# Swaps in a minibinder against a YbaK-like protein from Fusibacter

Target sequence: MQYVYDVLDALHIQYKVYQHPPVYTVDDVDKLSLEFEGKGCKNLFLKDNNGKKHFLIVVEDHKRVDLNQLSKDHELGRIGFASENRLMKYLGLLPGAVSPFGIINDTSGEVIVIVDKDLLSENLLTFHPNINTATVELKTSDFVKFLESRKNTVYYWTL

Starting binder, 75 residues: DIFTDKFSMRSSEDDGEEVSNVTYIDKEGVEMIALARELPDGSMHLYTADPEYPNGFARFASLAELEAFLESEAR

Here is the predicted structure of the unmutated complex.
């Protein structure tokens, strides 16, 4: 998590950090969301059928994502969740701590980031800083600035 | 491996990791594609886009508890 803060500082991004117990359920999120102004986000790490492409989906916490429809709409083929070995290998993340800041560990930019276009209308967003006992809140424009600072391909799609 | 009219769970391998490919019906009647992993202590991790799990991740103390969840989600 300190490496996440160092990257954000180097980009001159303002952010707030909140410490908290691990978050696992929507009830946990709802209790913590009372303390945050930013929109809570969840992150889904996916792969295609043969494991050659990996996708990181960024979407608001309570939104259901229809993976079959997503694949059909964008011709991704059969997609599903990537294993925990892949999560560590490509993003350097432990279970329960999936975060778009994990792409800091994807130095070659292999992971394709897909951001729900609806998030772009939010003023502030929240994400884990690669650990699920803290939450970072930042401006949506600064989140986009972070994404664009990396080598990864980023799409803004309707999910 | 194969279970009910409410969900299926099939053993598989992904990059050297034993996993279970899960398909289940959520509370809205939508088919969910998910991935499960059994840990050495018998607990289960589930990766899912189900809105009930805001991190896309859930933990269950055992396979039986995971199966109970998958059964209870179906209509």

The target was a Fusibacter protein resembling the YbaK aminoacyl-tRNA editing enzymes. In the starting complex, binder strands lay against target Phe81, Ser83 and Glu84, while a binder loop reached from target Arg64 toward Thr25 and Val26. All structures and binding outcomes here were computed, not measured.

Each mutant was compared with the parent, the best design up to that point. Residues belong to the binder unless assigned to the target.

## Histidine in place of Glu17, asparagine in place of Pro54

His17 with Asn54 — predicted call: worse. Glu17 had hydrogen-bonded to target Ser83 and the backbone of Glu84 and Asn85; histidine held only Asn85. Asn54 gained a backbone bond to target Tyr24 but lost proline's packing against Val26 and Asp61. Either loss may have mattered, and neither swap was kept.

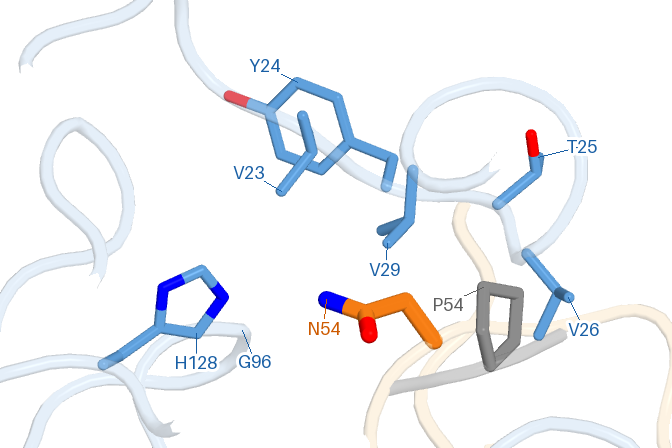
Asparagine (orange) in place of Pro54 (gray), with target residues in blue, including Tyr24, Thr25 and Val26. Here and below, any dashes link polar atoms that lie close in one sampled model; a bond that most other predictions lack is treated as absent in the text.

## Isoleucine in place of Glu31

Under Ile31, predicted affinity held steady. Glutamate had only grazed target Asn68, and isoleucine found no lasting partner, so little seemed to depend on this strand position. The parent stayed.

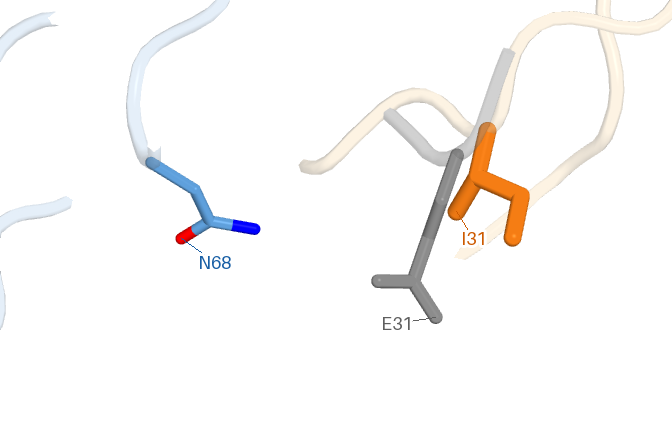
Isoleucine in place of Glu31, with target Asn68.

## Leucine in place of Met32

Leu32 seemed to leave modelled affinity intact. It rested against target Arg64 more fully than methionine had, but Ala49 lost its contact with target Val65, perhaps an even trade. The swap was dropped.

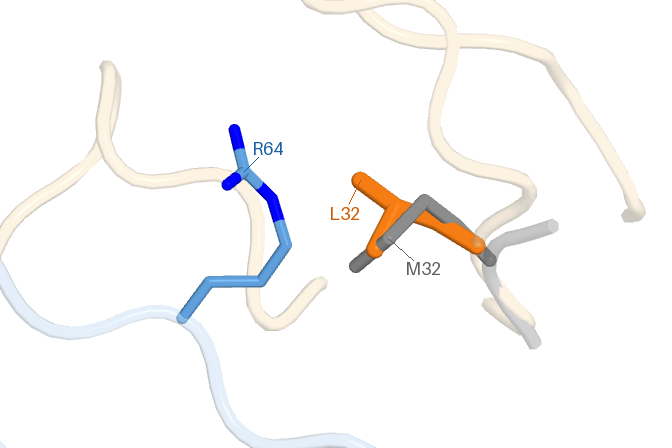
Leucine in place of Met32, with target Arg64.

## Arginine in place of Val30, alanine in place of Asn55

Arg30 with Ala55 — predicted call: no difference. Arginine still lay against target Arg64, despite their like charges, and alanine gave up a hydrogen bond to the backbone of target Val23. Both apparent drawbacks were tolerated, but neither swap was kept.

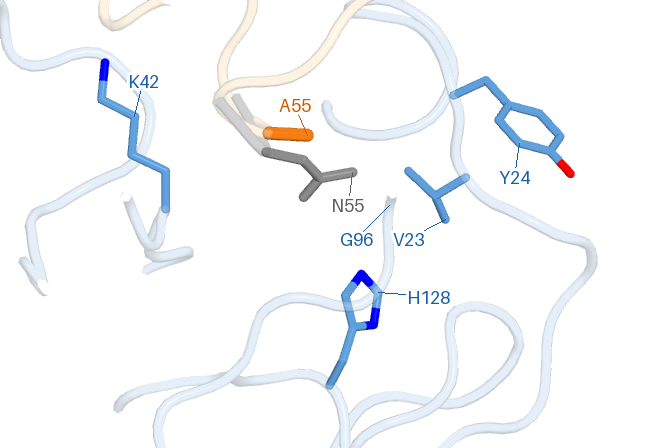
Alanine in place of Asn55, with target Val23, Lys42 and Gly96.

## Aspartate in place of Glu17, valine in place of Phe57

Under Asp17 and Val57, predicted affinity went down. Aspartate preserved the hydrogen bonds along target Ser83 to Asn85. Valine, however, hardly reached target Tyr24, Pro95 and Gly96, which the phenyl ring had covered. That lost packing was the likelier cause, and the parent stayed.

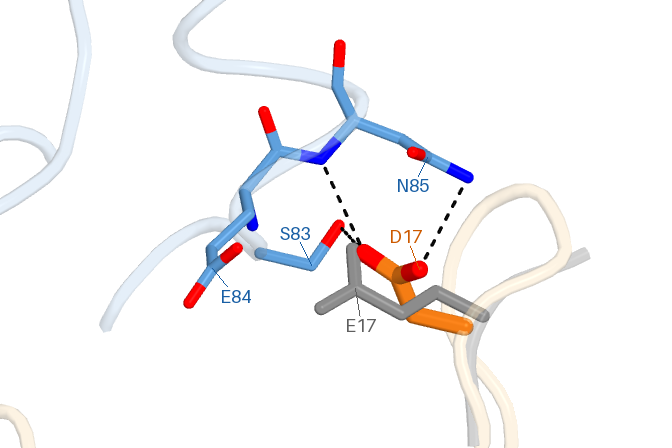
Aspartate in place of Glu17, with target Ser83, Glu84 and Asn85.

## Isoleucine in place of Val30, glutamine in place of Met32

Ile30 with Gln32 seemed to enhance modelled affinity. Isoleucine lay against target Arg64 as valine had, with one more carbon, while glutamine brushed target Arg64 and Val65. Asp15 gained a backbone bond to target Asn85, but other contacts lapsed, leaving no clear explanation. This mutant became the parent.

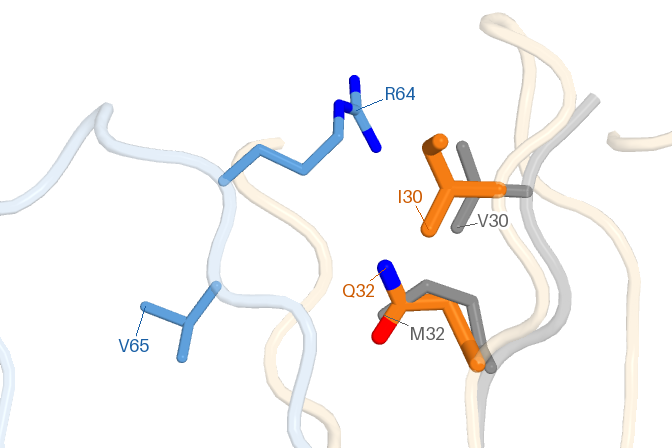
Isoleucine in place of Val30 and glutamine in place of Met32, with target Arg64 and Val65.

## Proline in place of Ile33, methionine in place of Tyr47

Pro33 with Met47 — predicted call: no difference. Position 33 remained at the margin of the interface. Methionine kept tyrosine's contact with target Phe81 but lost the packing and hydrogen bond to Glu84. New bonds from Glu17 and Glu52 may have compensated. Neither swap was kept.

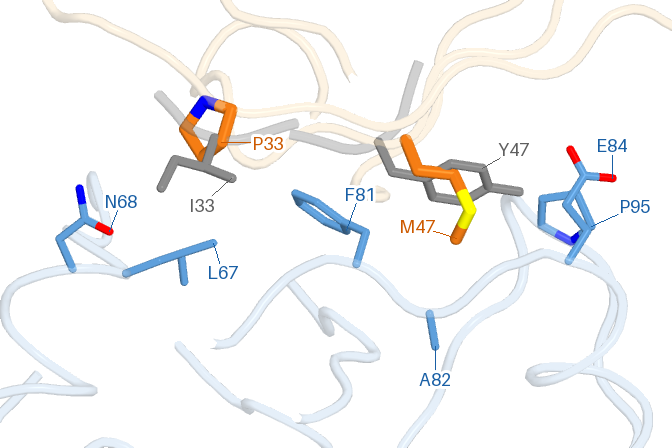
Methionine in place of Tyr47 and proline in place of Ile33, with target Leu67, Phe81 and Glu84.

## Asparagine in place of Asp50

Under Asn50, predicted affinity went up sharply. This loop residue scarcely met the target in either form, and the new contacts appeared elsewhere: Ile33 against target Leu67, Tyr53 against target Thr25, and a backbone bond between Glu52 and target Val26. Removing the charge may have let the loop settle differently. This mutant became the parent.

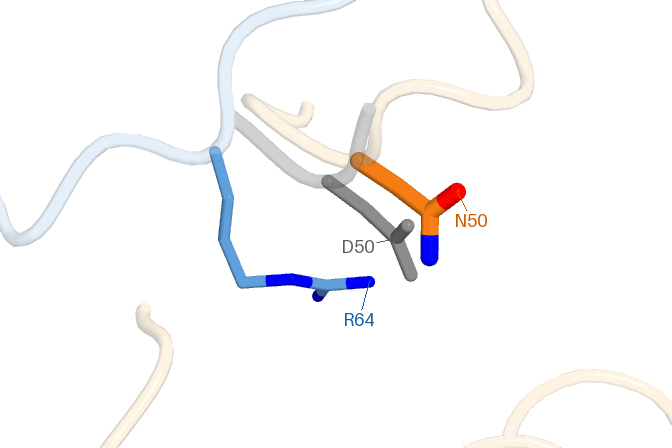
Asparagine in place of Asp50, with target Arg64.

## Asparagine in place of Asp14, phenylalanine in place of Leu35, aspartate in place of Glu52

Asn14, Phe35 and Asp52 together seemed to diminish modelled affinity greatly. Asp14 had hydrogen-bonded to target Ser83 and formed a salt bridge with Arg86; neutral asparagine did neither, although Asp15 took up similar bonds. Phe35 added bulk against target Ser83, and Asp52 kept the backbone bond to target Val26. Positions 14 and 35 were thus the suspects, and all three swaps were dropped.

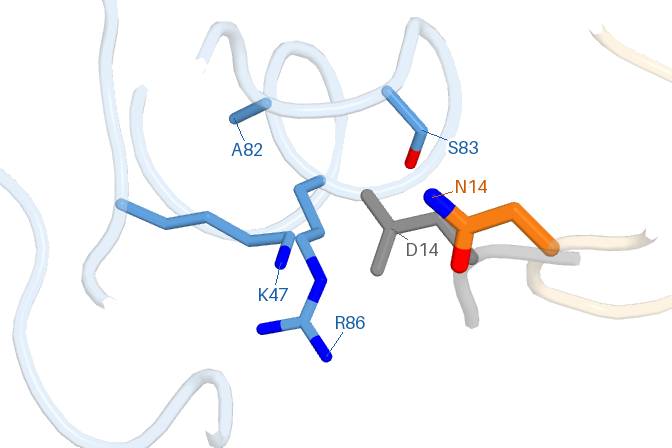
Asparagine in place of Asp14, with target Lys47, Ser83 and Arg86.

## Alanine in place of Pro51

Ala51 — predicted call: worse. Proline had touched target His62 and Arg64, whereas alanine reached only Arg64. Tyr53 also lost target Thr25, and Asn55 lost its bond to target His128, suggesting that the rigid ring had positioned the loop. Proline stayed.

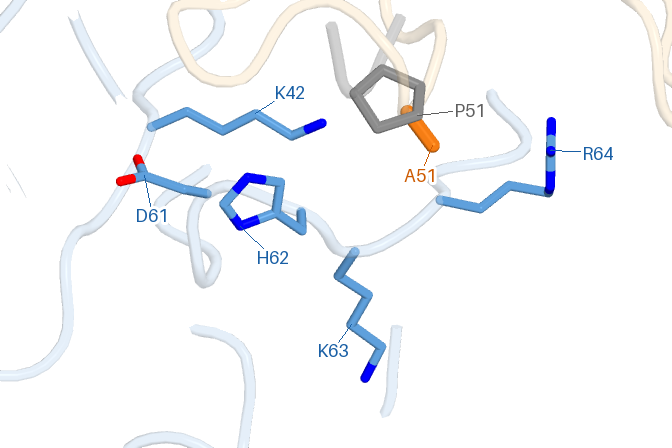
Alanine in place of Pro51, with target His62 and Arg64.

## Tyrosine in place of Glu28

Under Tyr28, predicted affinity held steady. Both side chains leaned on target Arg64 and no other contact changed, so this loop position apparently did not need its negative charge. The swap was dropped.

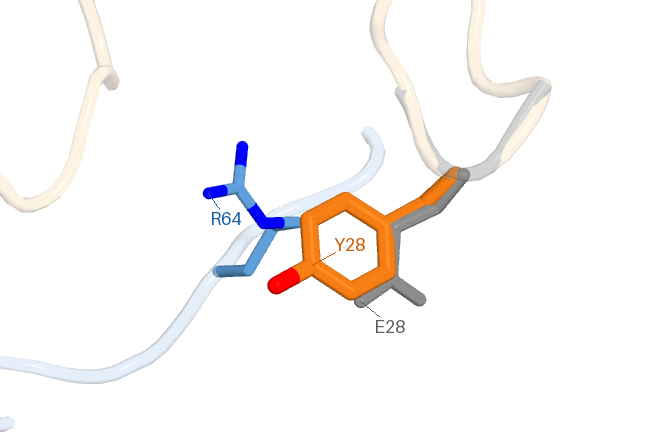
Tyrosine in place of Glu28, with target Arg64.

## Isoleucine in place of Tyr47

Ile47 seemed to diminish modelled affinity. It kept target Phe81 but lost Glu84, and Asp14's hold on target Ser83 loosened. The methionine mutant had tolerated similar losses, so isoleucine's short, branched shape may have been the extra problem. The parent stayed.

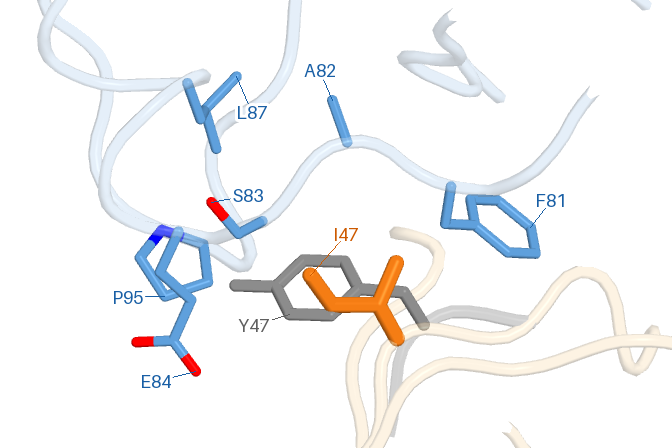
Isoleucine in place of Tyr47, with target Phe81, Ser83 and Glu84.

## Aspartate in place of Glu17, histidine in place of Arg37

Asp17 with His37 — predicted call: no difference. Aspartate again bonded along target Ser83 to Asn85, and histidine traded a salt bridge with target Glu84 for a bond to its backbone. Neither swap was kept, but the result strengthened the earlier case against Val57.

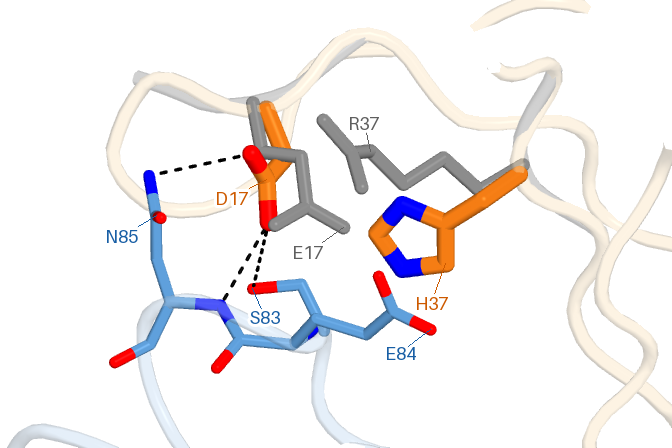
Aspartate in place of Glu17 and histidine in place of Arg37, with target Ser83, Glu84 and Asn85.

## Arginine in place of Glu18, serine in place of Ala49, proline in place of Arg59

Under Arg18, Ser49 and Pro59, predicted affinity held steady. Position 18 stayed clear of the target, and proline touched target Tyr24 as arginine had. Serine kept the backbone bond to target Lys42 and added a bond to the backbone of Val65, with no net benefit. The parent stayed.

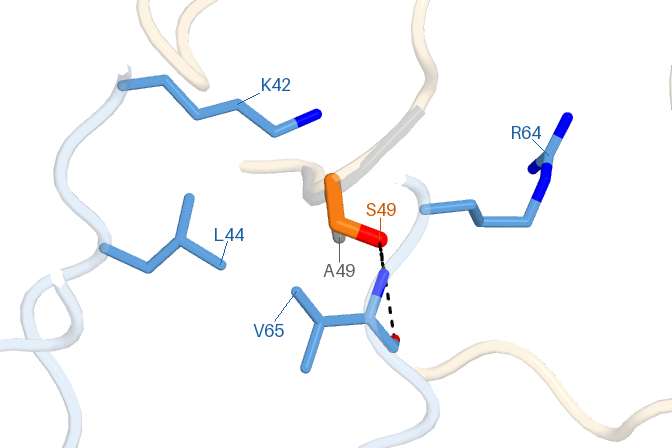
Serine in place of Ala49, with target Lys42 and Val65.

## Tyrosine in place of Asp14, aspartate in place of Glu17, tyrosine in place of Leu35

Tyr14, Asp17 and Tyr35 together seemed to diminish modelled affinity greatly. Tyr14 hydrogen-bonded to target Arg86 but could not form a salt bridge, and Asp17 held only target Asn85. Tyr35 reached past target Phe81 to Ser83, so two large rings may have crowded that stretch. None was kept.

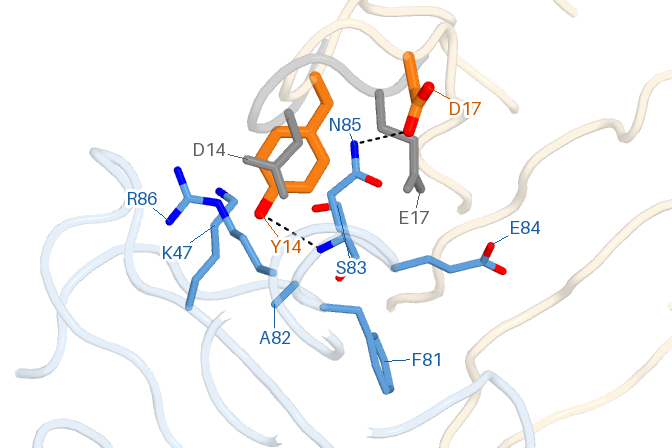
Tyrosine in place of Asp14 and aspartate in place of Glu17, with target Ser83, Asn85 and Arg86.

## Asparagine in place of Gln32, tyrosine in place of Leu35

Asn32 with Tyr35 — predicted call: much worse. Position 32 had only light contacts before and after. Tyrosine extended to target Ser83 and Glu84, but Asp14 lost a backbone bond to Ser83 and Ile33 came off target Leu67. With Asp14 unchanged this time, suspicion fell on a ring at 35 displacing its neighbors, though that swap was never isolated. The parent stayed.

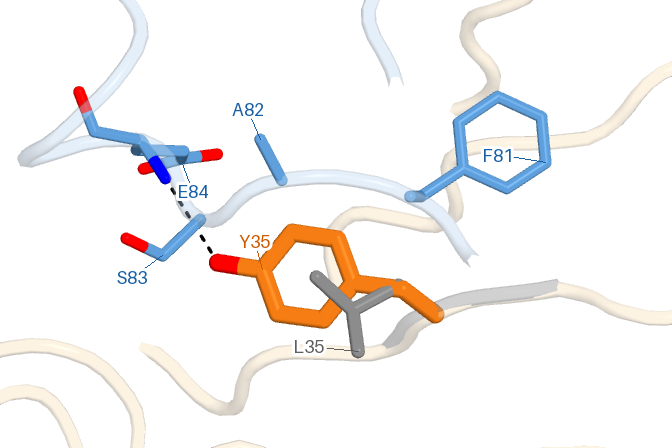
Tyrosine in place of Leu35, with target Phe81, Ser83 and Glu84.

## Alanine in place of Ser12, isoleucine in place of Met44, phenylalanine in place of Tyr47

Under Ala12, Ile44 and Phe47, predicted affinity went up. Phenylalanine gave up the hydrogen bond to target Glu84 but nestled among Phe81, Ser83, Glu84, Leu87 and Pro95, a partly nonpolar patch that plausibly suited a ring without a hydroxyl. Positions 12 and 44 had no lasting target contact but may have helped through the fold. All three swaps were kept.

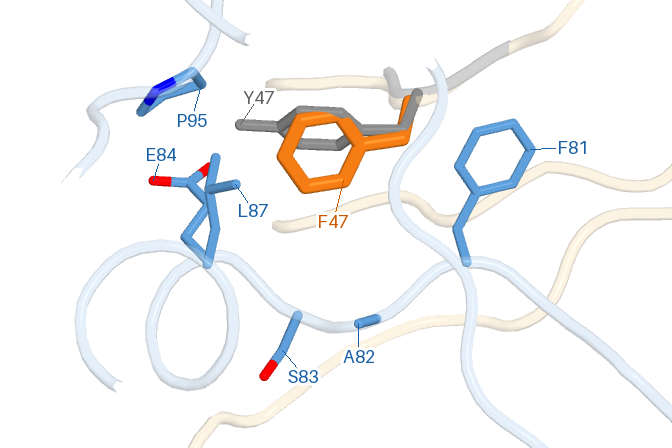
Phenylalanine in place of Tyr47, with target Phe81, Glu84, Leu87 and Pro95.

## The final design

That mutant was the best overall, carrying Ala12, Ile30, Gln32, Ile44, Phe47 and Asn50. It was predicted to bind far better than the starting design, with a confidently modelled interface.

Final sequence: DIFTDKFSMRSAEDDGEEVSNVTYIDKEGIEQIALARELPDGSIHLFTANPEYPNGFARFASLAELEAFLESEAR

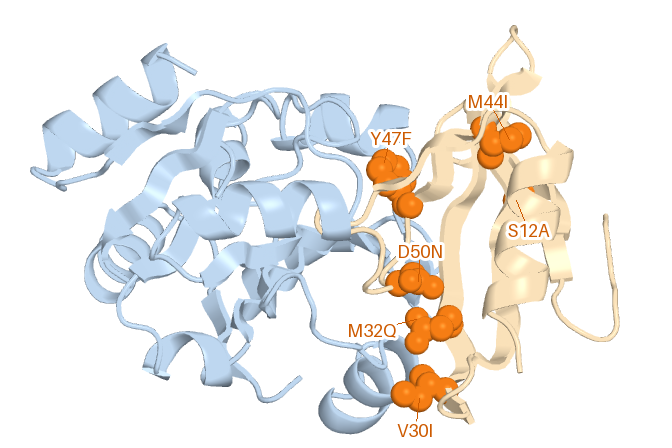
The final complex, with the target pale blue, the binder pale orange and the changed side chains as orange spheres.

## What this target wants from a binder

The predictions favored acidic side chains along target Ser83 to Arg86: aspartate at 14, and glutamate or aspartate at 17. Beside target Phe81 they favored leucine at 35 and phenylalanine at 47, with Phe57 covering target Tyr24, Pro95 and Gly96. In the loop they favored neutral asparagine at 50, the largest gain, and prolines at 51 and, less certainly, 54. Ile30 and Gln32 helped as a pair near target Arg64, while positions 28 and 31 tolerated very different side chains.

The predictions argued against isoleucine at 47 and alanine at 51, each tested alone. From combined swaps, they also argued against an aromatic ring at 35, loss of the charge at 14 and a small side chain at 57. Extra contacts did not by themselves improve predicted binding, and their effect on neighboring residues appeared to matter as well.